# A nanobody against a halobacterial output domain

A phenylalanine flanked by aspartates sits in a loop of the target, a halobacterial output domain-containing protein from Archaea. Its ring and several nearby leucines offer a nonpolar surface, bordered by acidic side chains and by a strand whose backbone is open to hydrogen bonding.

Target sequence: MEADELQEMLEANGELMVAVADFDQPLELHLHDAEIDEESVRLELTDGVLTFEIDAVTGAWQHTHSLADLGLE

Starting nanobody: EVQLVESGGGLVQPGRSLTLSCAASGFTVRFNGMGWYRQAPGKQRELVAAIHRTIIYYADSVKGRFTISRDNAKNSIYLQMNSLRPEDTALYYCAKTERRYSLIYREENYKYWGQGTQVTVSS

Predicted starting complex, target first:
Amino acid sequence: MEADELQEMLEANGELMVAVADFDQPLELHLHDAEIDEESVRLELTDGVLTFEIDAVTGAWQHTHSLADLGLE
Amino acid sequence: EVQLVESGGGLVQPGRSLTLSCAASGFTVRFNGMGWYRQAPGKQRELVAAIHRTIIYYADSVKGRFTISRDNAKNSIYLQMNSLRPEDTALYYCAKTERRYSLIYREENYKYWGQGTQVTVSS
């Protein structure tokens, strides 16, 4: 995935779900906790920083809420 | 059988450097989550650094001073510790995640642990 595309998606949504190779769970990126450059992503966690390559990103999608989650059904 | 053997601990003065080594057997370090944990007396064990392929984690307390690395040919990981401080004093453990595809920053994913090597930083 291209760094500019990932950054644009993150800015547009404020948060983004990202699948990273060799992890069995997606990561949640928040605009204020993630730094994306051309080659890597630096993600601030509670006690430390996780760094992974842009090439390790296998998918990205919006974190969406169902109507049930929002109490509208 | 998975085995992890740490070495390289010792007594050093503040500001000095030390390299820890962890020799692994029973699996290949290349494709597995590996981490360095430390525990000081009276404190909870904490993740210092972890690596899985090119994915790397550093605790805020050591970022910029410590470097985790891997030598696939020797089936080993290392922790280069620079600018050591008294608060780095702890028993340092090498650990491996239970499964290859686990989040490396979650302690509950680590099943295999070495015996630890002591690092003491004092004047």

Numbering is sequential along each chain and follows no antibody scheme. At the start, the nanobody's CDR2 loop pairs with the target strand at Val49 and Thr51, and both CDR2 and CDR3 lie against the phenylalanine, target Phe23. Each step mutates the parent, the best binder design so far, and is compared with it. All structures and binding effects here come from computation, not measurement.

## Glutamate in place of Ile55

Glutamate in place of Ile55 greatly weakens predicted binding. In the parent, this CDR2 isoleucine nestles against target Phe23, Leu50 and Phe52. The variant cannot be placed reliably on the target, probably because burying a carboxylate among nonpolar side chains is costly. Ile55 stays.

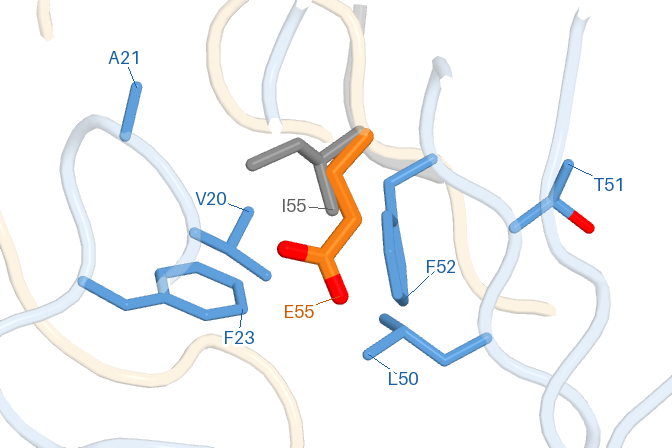
Glutamate (new, orange) in place of Ile55 (old, gray), overlaid on the parent's pose, with target Val20, Ala21, Phe23, Leu50, Thr51 and Phe52 in blue. Dashes in these pictures mark polar contacts in a single prediction; the discussion ignores those that don't recur across predictions.

## Phenylalanine in place of Arg100

Taken on its own, phenylalanine in place of Arg100 appears to disfavor modelled binding. This CDR3 arginine only grazes target Asp22, and the variant's placement is uncertain, so contacts explain little. Losing a positive charge near an acidic loop may matter. The parent is kept.

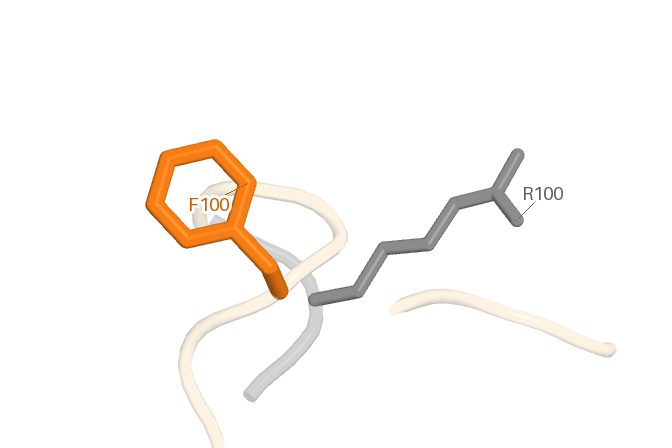
Phenylalanine in place of Arg100, with no target residue near enough to draw.

## Serine in place of Arg53, isoleucine in place of Ser102

With serine in place of Arg53 and isoleucine in place of Ser102, affinity is expected to fall sharply. In the parent, Arg53 of CDR2 forms a salt bridge with target Asp22, while Ser102 of CDR3 brushes target Phe23 and Asp24. No dependable complex emerges for the variant. The lost charge, the added bulk or both could be responsible, and neither mutation is retained.

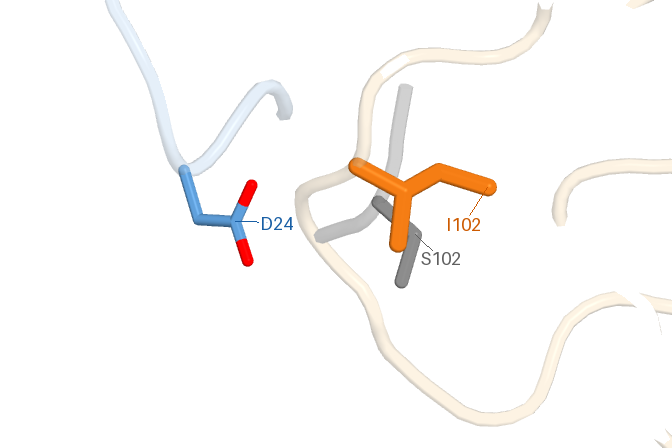
Isoleucine in place of Ser102, overlaid on the parent's pose beside target Asp24.

## Aspartate in place of Ala59

Aspartate in place of Ala59 severely weakens computed binding. The alanine, at the end of CDR2, lightly touches target Asp47 and Gly48. The variant has no trustworthy binding geometry, but repulsion between the new carboxylate and target Asp47 is a plausible cause. Ala59 remains.

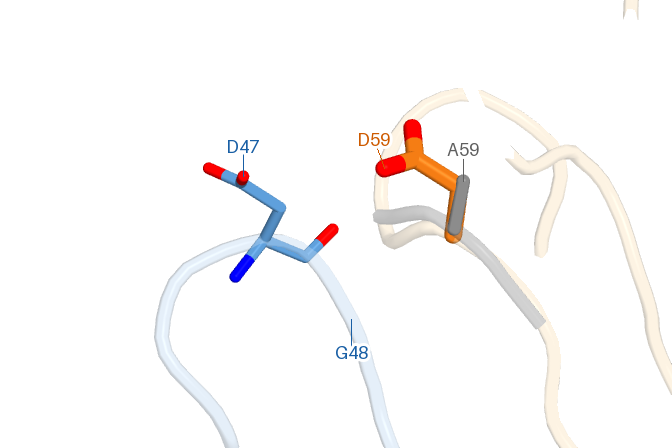
Aspartate in place of Ala59, overlaid on the parent's pose beside target Asp47 and Gly48.

## Valine in place of Ser102

By itself, valine in place of Ser102 appears to disfavor predicted binding strongly, and it is dropped. The serine's faint contact with target Phe23 and Asp24 hardly explains why the variant finds no settled position. A β-branched side chain may distort CDR3, which suggests that the earlier isoleucine could have done harm by itself.

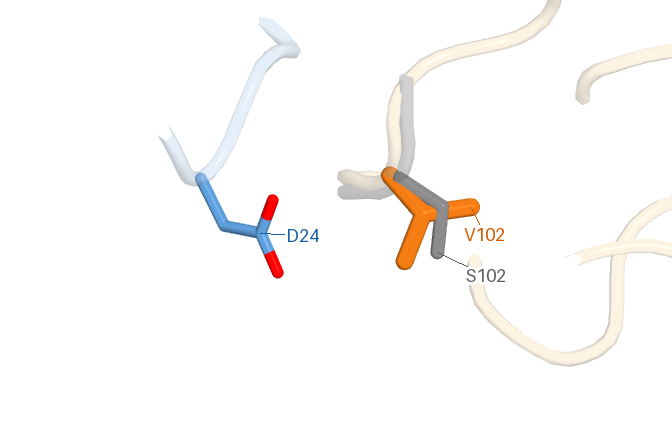
Valine in place of Ser102, with target Asp24.

## Methionine in place of His52, valine in place of Tyr105

Given methionine in place of His52 and valine in place of Tyr105, affinity is predicted to decrease steeply. The parent's His52, in CDR2, rests on target Asp22, and its Tyr105, in CDR3, spans target Leu27, Leu45 and Leu50. Valine may be too short to cover these leucines, although the variant's contacts are unresolved and methionine may share the blame. The parent stands.

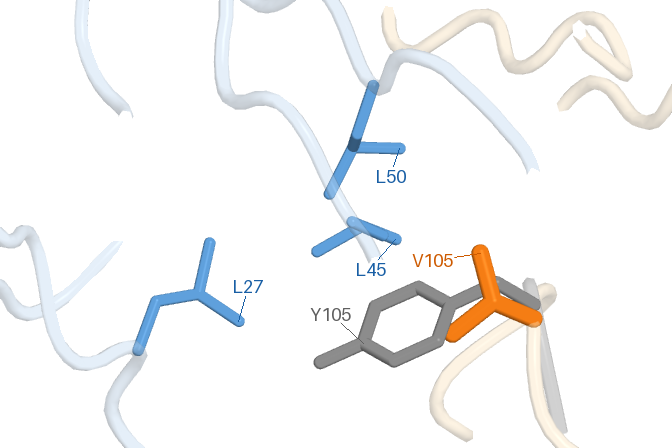
Valine in place of Tyr105, with target Leu27, Leu45 and Leu50.

## Phenylalanine in place of Tyr57, valine in place of Tyr105

Phenylalanine in place of Tyr57, together with valine in place of Tyr105, greatly weakens modelled binding. Tyr57 of CDR2 lies against target Leu45 and Gly48 and hydrogen-bonds to the glycine's backbone. Phenylalanine lacks the hydroxyl for such a bond, and the variant yields no convincing complex. Valine at 105 recurs from the previous step, making it a suspect, but it has not been isolated. Both tyrosines stay.

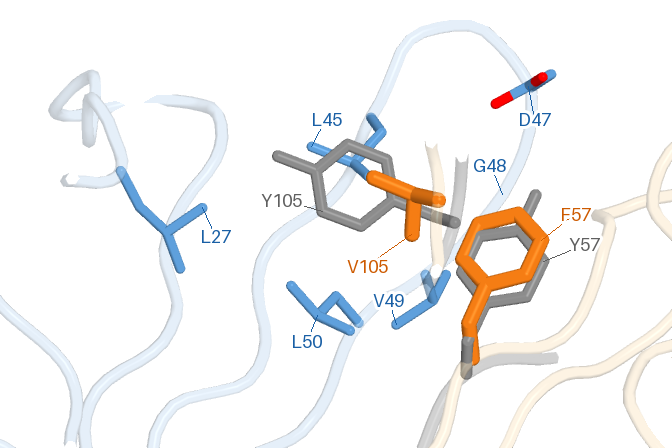
Phenylalanine in place of Tyr57 and valine in place of Tyr105, with target Leu27, Leu45 and Asp47 through Leu50.

## Serine in place of Tyr101

Taken on its own, serine in place of Tyr101 appears to favor computed binding. The CDR3 tyrosine leans on target Asp22 and Asp24 and makes a backbone hydrogen bond with Asp24. Serine gives up the Asp22 contact but keeps the packing and the bond at Asp24. The main chain seems to do the useful work, and a small polar side chain may suit the acidic loop better than a ring. This variant becomes the parent.

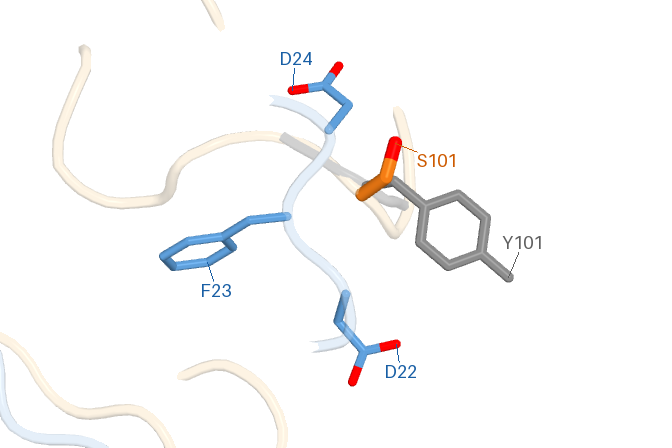
Serine in place of Tyr101, with target Asp22, Phe23 and Asp24.

## Serine in place of Arg53, glutamate in place of Arg99

With serine in place of Arg53 and glutamate in place of Arg99, affinity is expected to decrease. At binder position 53, the salt bridge to target Asp22 becomes a hydrogen bond. In CDR3, Arg99 forms a salt bridge with target Asp24, whereas glutamate makes no lasting contact. Binder Ser101 also loses its backbone bond to that aspartate. The pair probably erodes charge complementarity with the loop, and it is set aside.

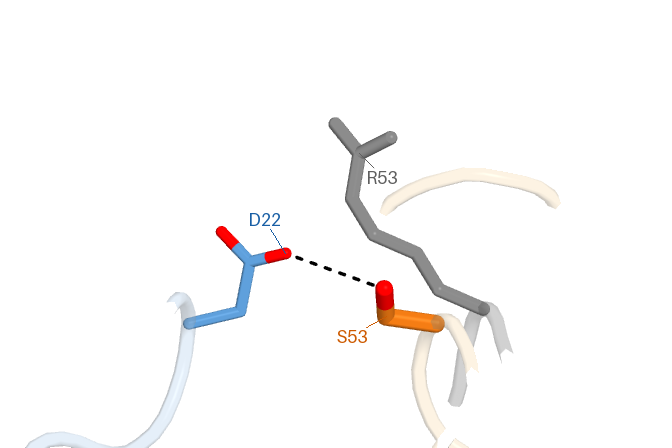
Serine in place of Arg53, with target Asp22.

## Arginine in place of Ser102

Arginine in place of Ser102 sharply weakens predicted binding. The serine just skims target Asp22 and Phe23 in this parent, and the variant cannot be positioned with confidence. Positive charge evidently does not help everywhere near the acidic loop. Read alongside valine and isoleucine, the result suggests that this position has little room or sets the shape of CDR3. Ser102 is retained.

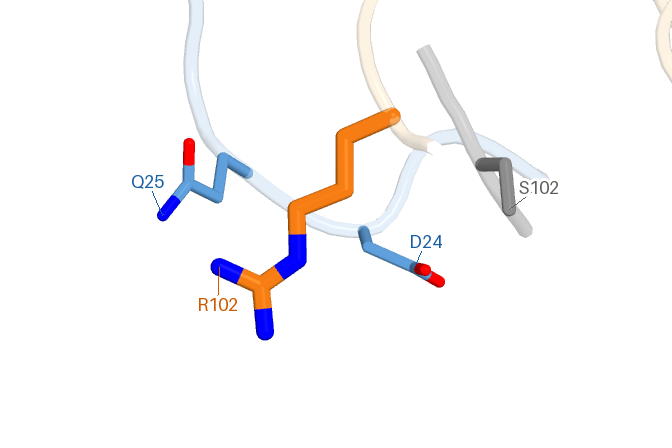
Arginine in place of Ser102, with target Asp24 and Gln25.

## Leucine in place of His52

As a single mutation, leucine in place of His52 appears to favor modelled binding. Leucine preserves the histidine's contact with target Asp22 and also reaches target Phe23. Nearby, binder Ile55 now touches target Asp22, and binder Ser101 meets target Phe23. A nonpolar side chain here plausibly helps both binder loops close around the ring. Leu52 joins Ser101 in the parent.

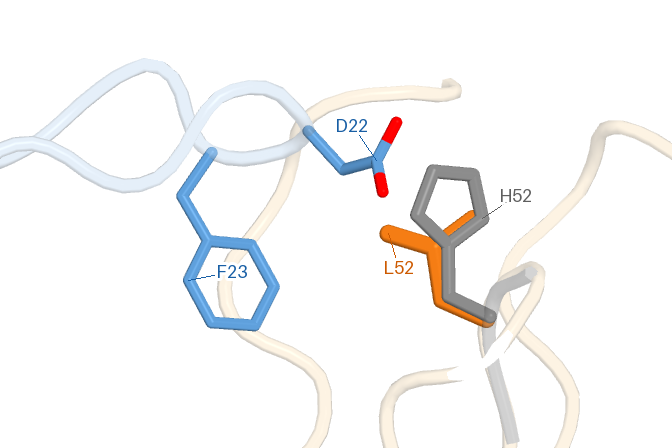
Leucine in place of His52, with target Asp22 and Phe23.

## Threonine in place of Ile56, glycine in place of Ser101

Given threonine in place of Ile56 and glycine in place of Ser101, affinity is predicted to increase. Position 56 of CDR2 keeps its backbone hydrogen bond with target Thr51. Glycine keeps the backbone bond with target Asp24, but sheds the serine's other hydrogen bond to it and the packing against target Phe23 and Asp24. Binder Ile55 also loses touch with target Asp22.

These losses do not explain the gain. Threonine may suit an exposed strand position, or glycine may relax CDR3, but neither can be credited alone. Both pass into the new parent.

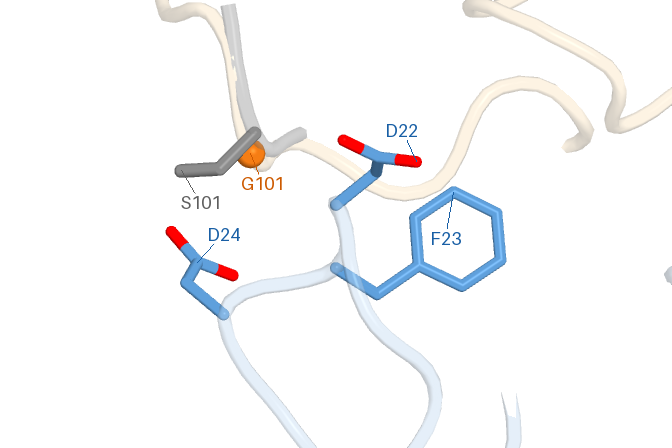
Glycine in place of Ser101, with target Asp22, Phe23 and Asp24.

## Serine in place of Ile55, asparagine in place of Leu103

Serine in place of Ile55, combined with asparagine in place of Leu103, weakens computed binding. Serine still meets target Phe23 but falls short of target Leu50 and Phe52. In CDR3, leucine covers target Phe23 and Gln25, whereas asparagine only brushes the ring. Both mutations remove nonpolar contact, the likely source of the loss, and neither is carried forward.

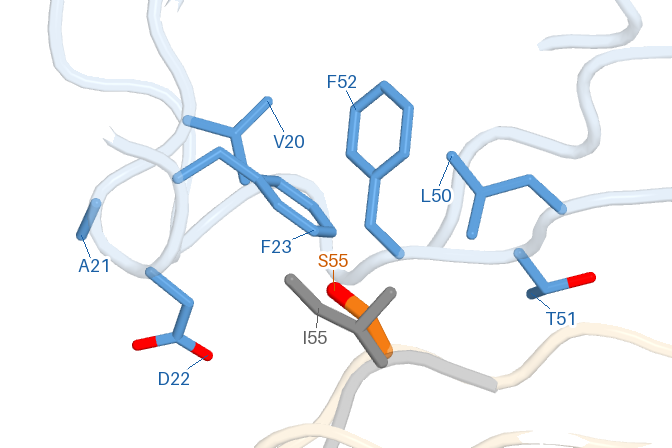
Serine in place of Ile55, with target Val20 through Phe23 and Leu50 through Phe52.

## Leucine in place of Ile55, serine in place of Tyr58

Taken together, leucine in place of Ile55 and serine in place of Tyr58 appear to disfavor predicted binding strongly. Leucine retains target Phe23 and Phe52 but trades Leu50 for Val20. Serine, farther along CDR2, preserves the backbone bond with target Val49. Such modest changes do not fully account for so large a loss, which could reflect the altered branching or the missing tyrosine ring. The parent is unchanged.

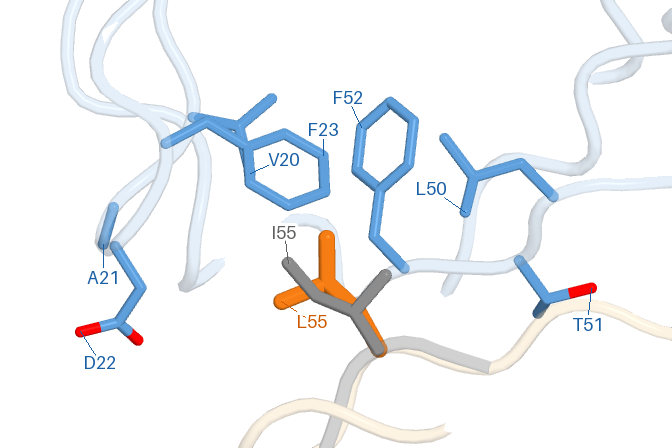
Leucine in place of Ile55, with target Val20 through Phe23 and Leu50 through Phe52.

## Tyrosine in place of Thr56

With tyrosine in place of Thr56, affinity is expected to stay about the same. The backbone bond to target Thr51 persists, and tyrosine adds packing against that residue to no evident benefit. This position seems to act mainly through its backbone. Thr56 stays.

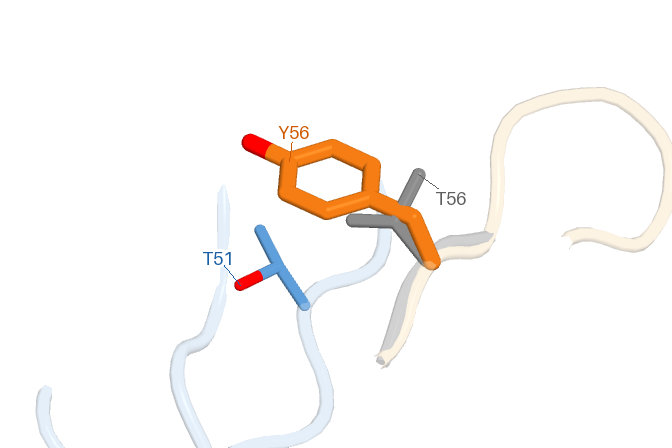
Tyrosine in place of Thr56, with target Thr51.

## Phenylalanine in place of Ile55

Phenylalanine in place of Ile55 greatly weakens modelled binding. The ring keeps the isoleucine's contacts with target Phe23, Leu50 and Phe52, and extends to target Val20, Asp22 and Ala56. The wider contact may signal crowding in a recess that isoleucine already fills. The mutation is dropped.

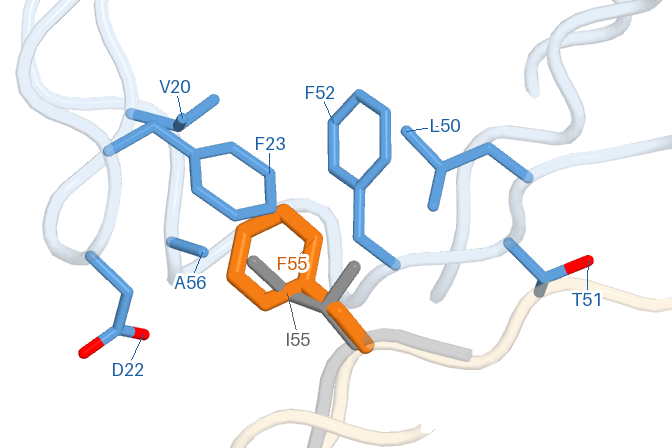
Phenylalanine in place of Ile55, with target Val20, Asp22, Phe23, Leu50, Thr51, Phe52 and Ala56.

## The resulting design

The best design overall carries leucine in place of His52, threonine in place of Ile56 and glycine in place of Tyr101. Its interface is modelled with confidence, and it is predicted to bind far better than the starting nanobody.

Final sequence: EVQLVESGGGLVQPGRSLTLSCAASGFTVRFNGMGWYRQAPGKQRELVAAILRTITYYADSVKGRFTISRDNAKNSIYLQMNSLRPEDTALYYCAKTERRGSLIYREENYKYWGQGTQVTVSS

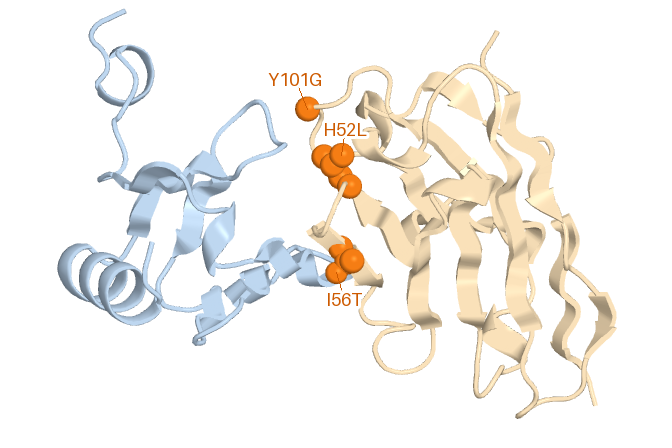
The whole final complex, with the target pale blue, the binder pale orange and the side chains that differ from the start as orange spheres.

## What this target wants from a binder

The predictions favor closely fitted nonpolar side chains around target Phe23, supplied by binder Leu52, Ile55, Leu103 and Ile104. Position 55 does best with isoleucine: glutamate and phenylalanine each fare much worse, and serine and leucine lose as parts of pairs. Binder Tyr57 and Tyr105 cover the neighbouring target leucines. They and Tyr58 seem worth keeping, although that evidence also comes from paired mutations.

Backbone hydrogen bonds join binder positions 56, 58 and 60 to target Thr51, Val49 and Asp47, and binder position 101 to target Asp24. Position 56 accepts threonine or tyrosine, while 101 favors a small residue, serine or glycine. Binder Thr54, never varied, hydrogen-bonds to target Glu53.

Near the acidic loop, the predictions favor keeping binder Arg53 paired with target Asp22 and retaining Arg99 and Arg100 in CDR3. They disfavor acidic side chains at binder positions 55 and 59, and possibly 99, as well as any of the larger residues tried in place of Ser102.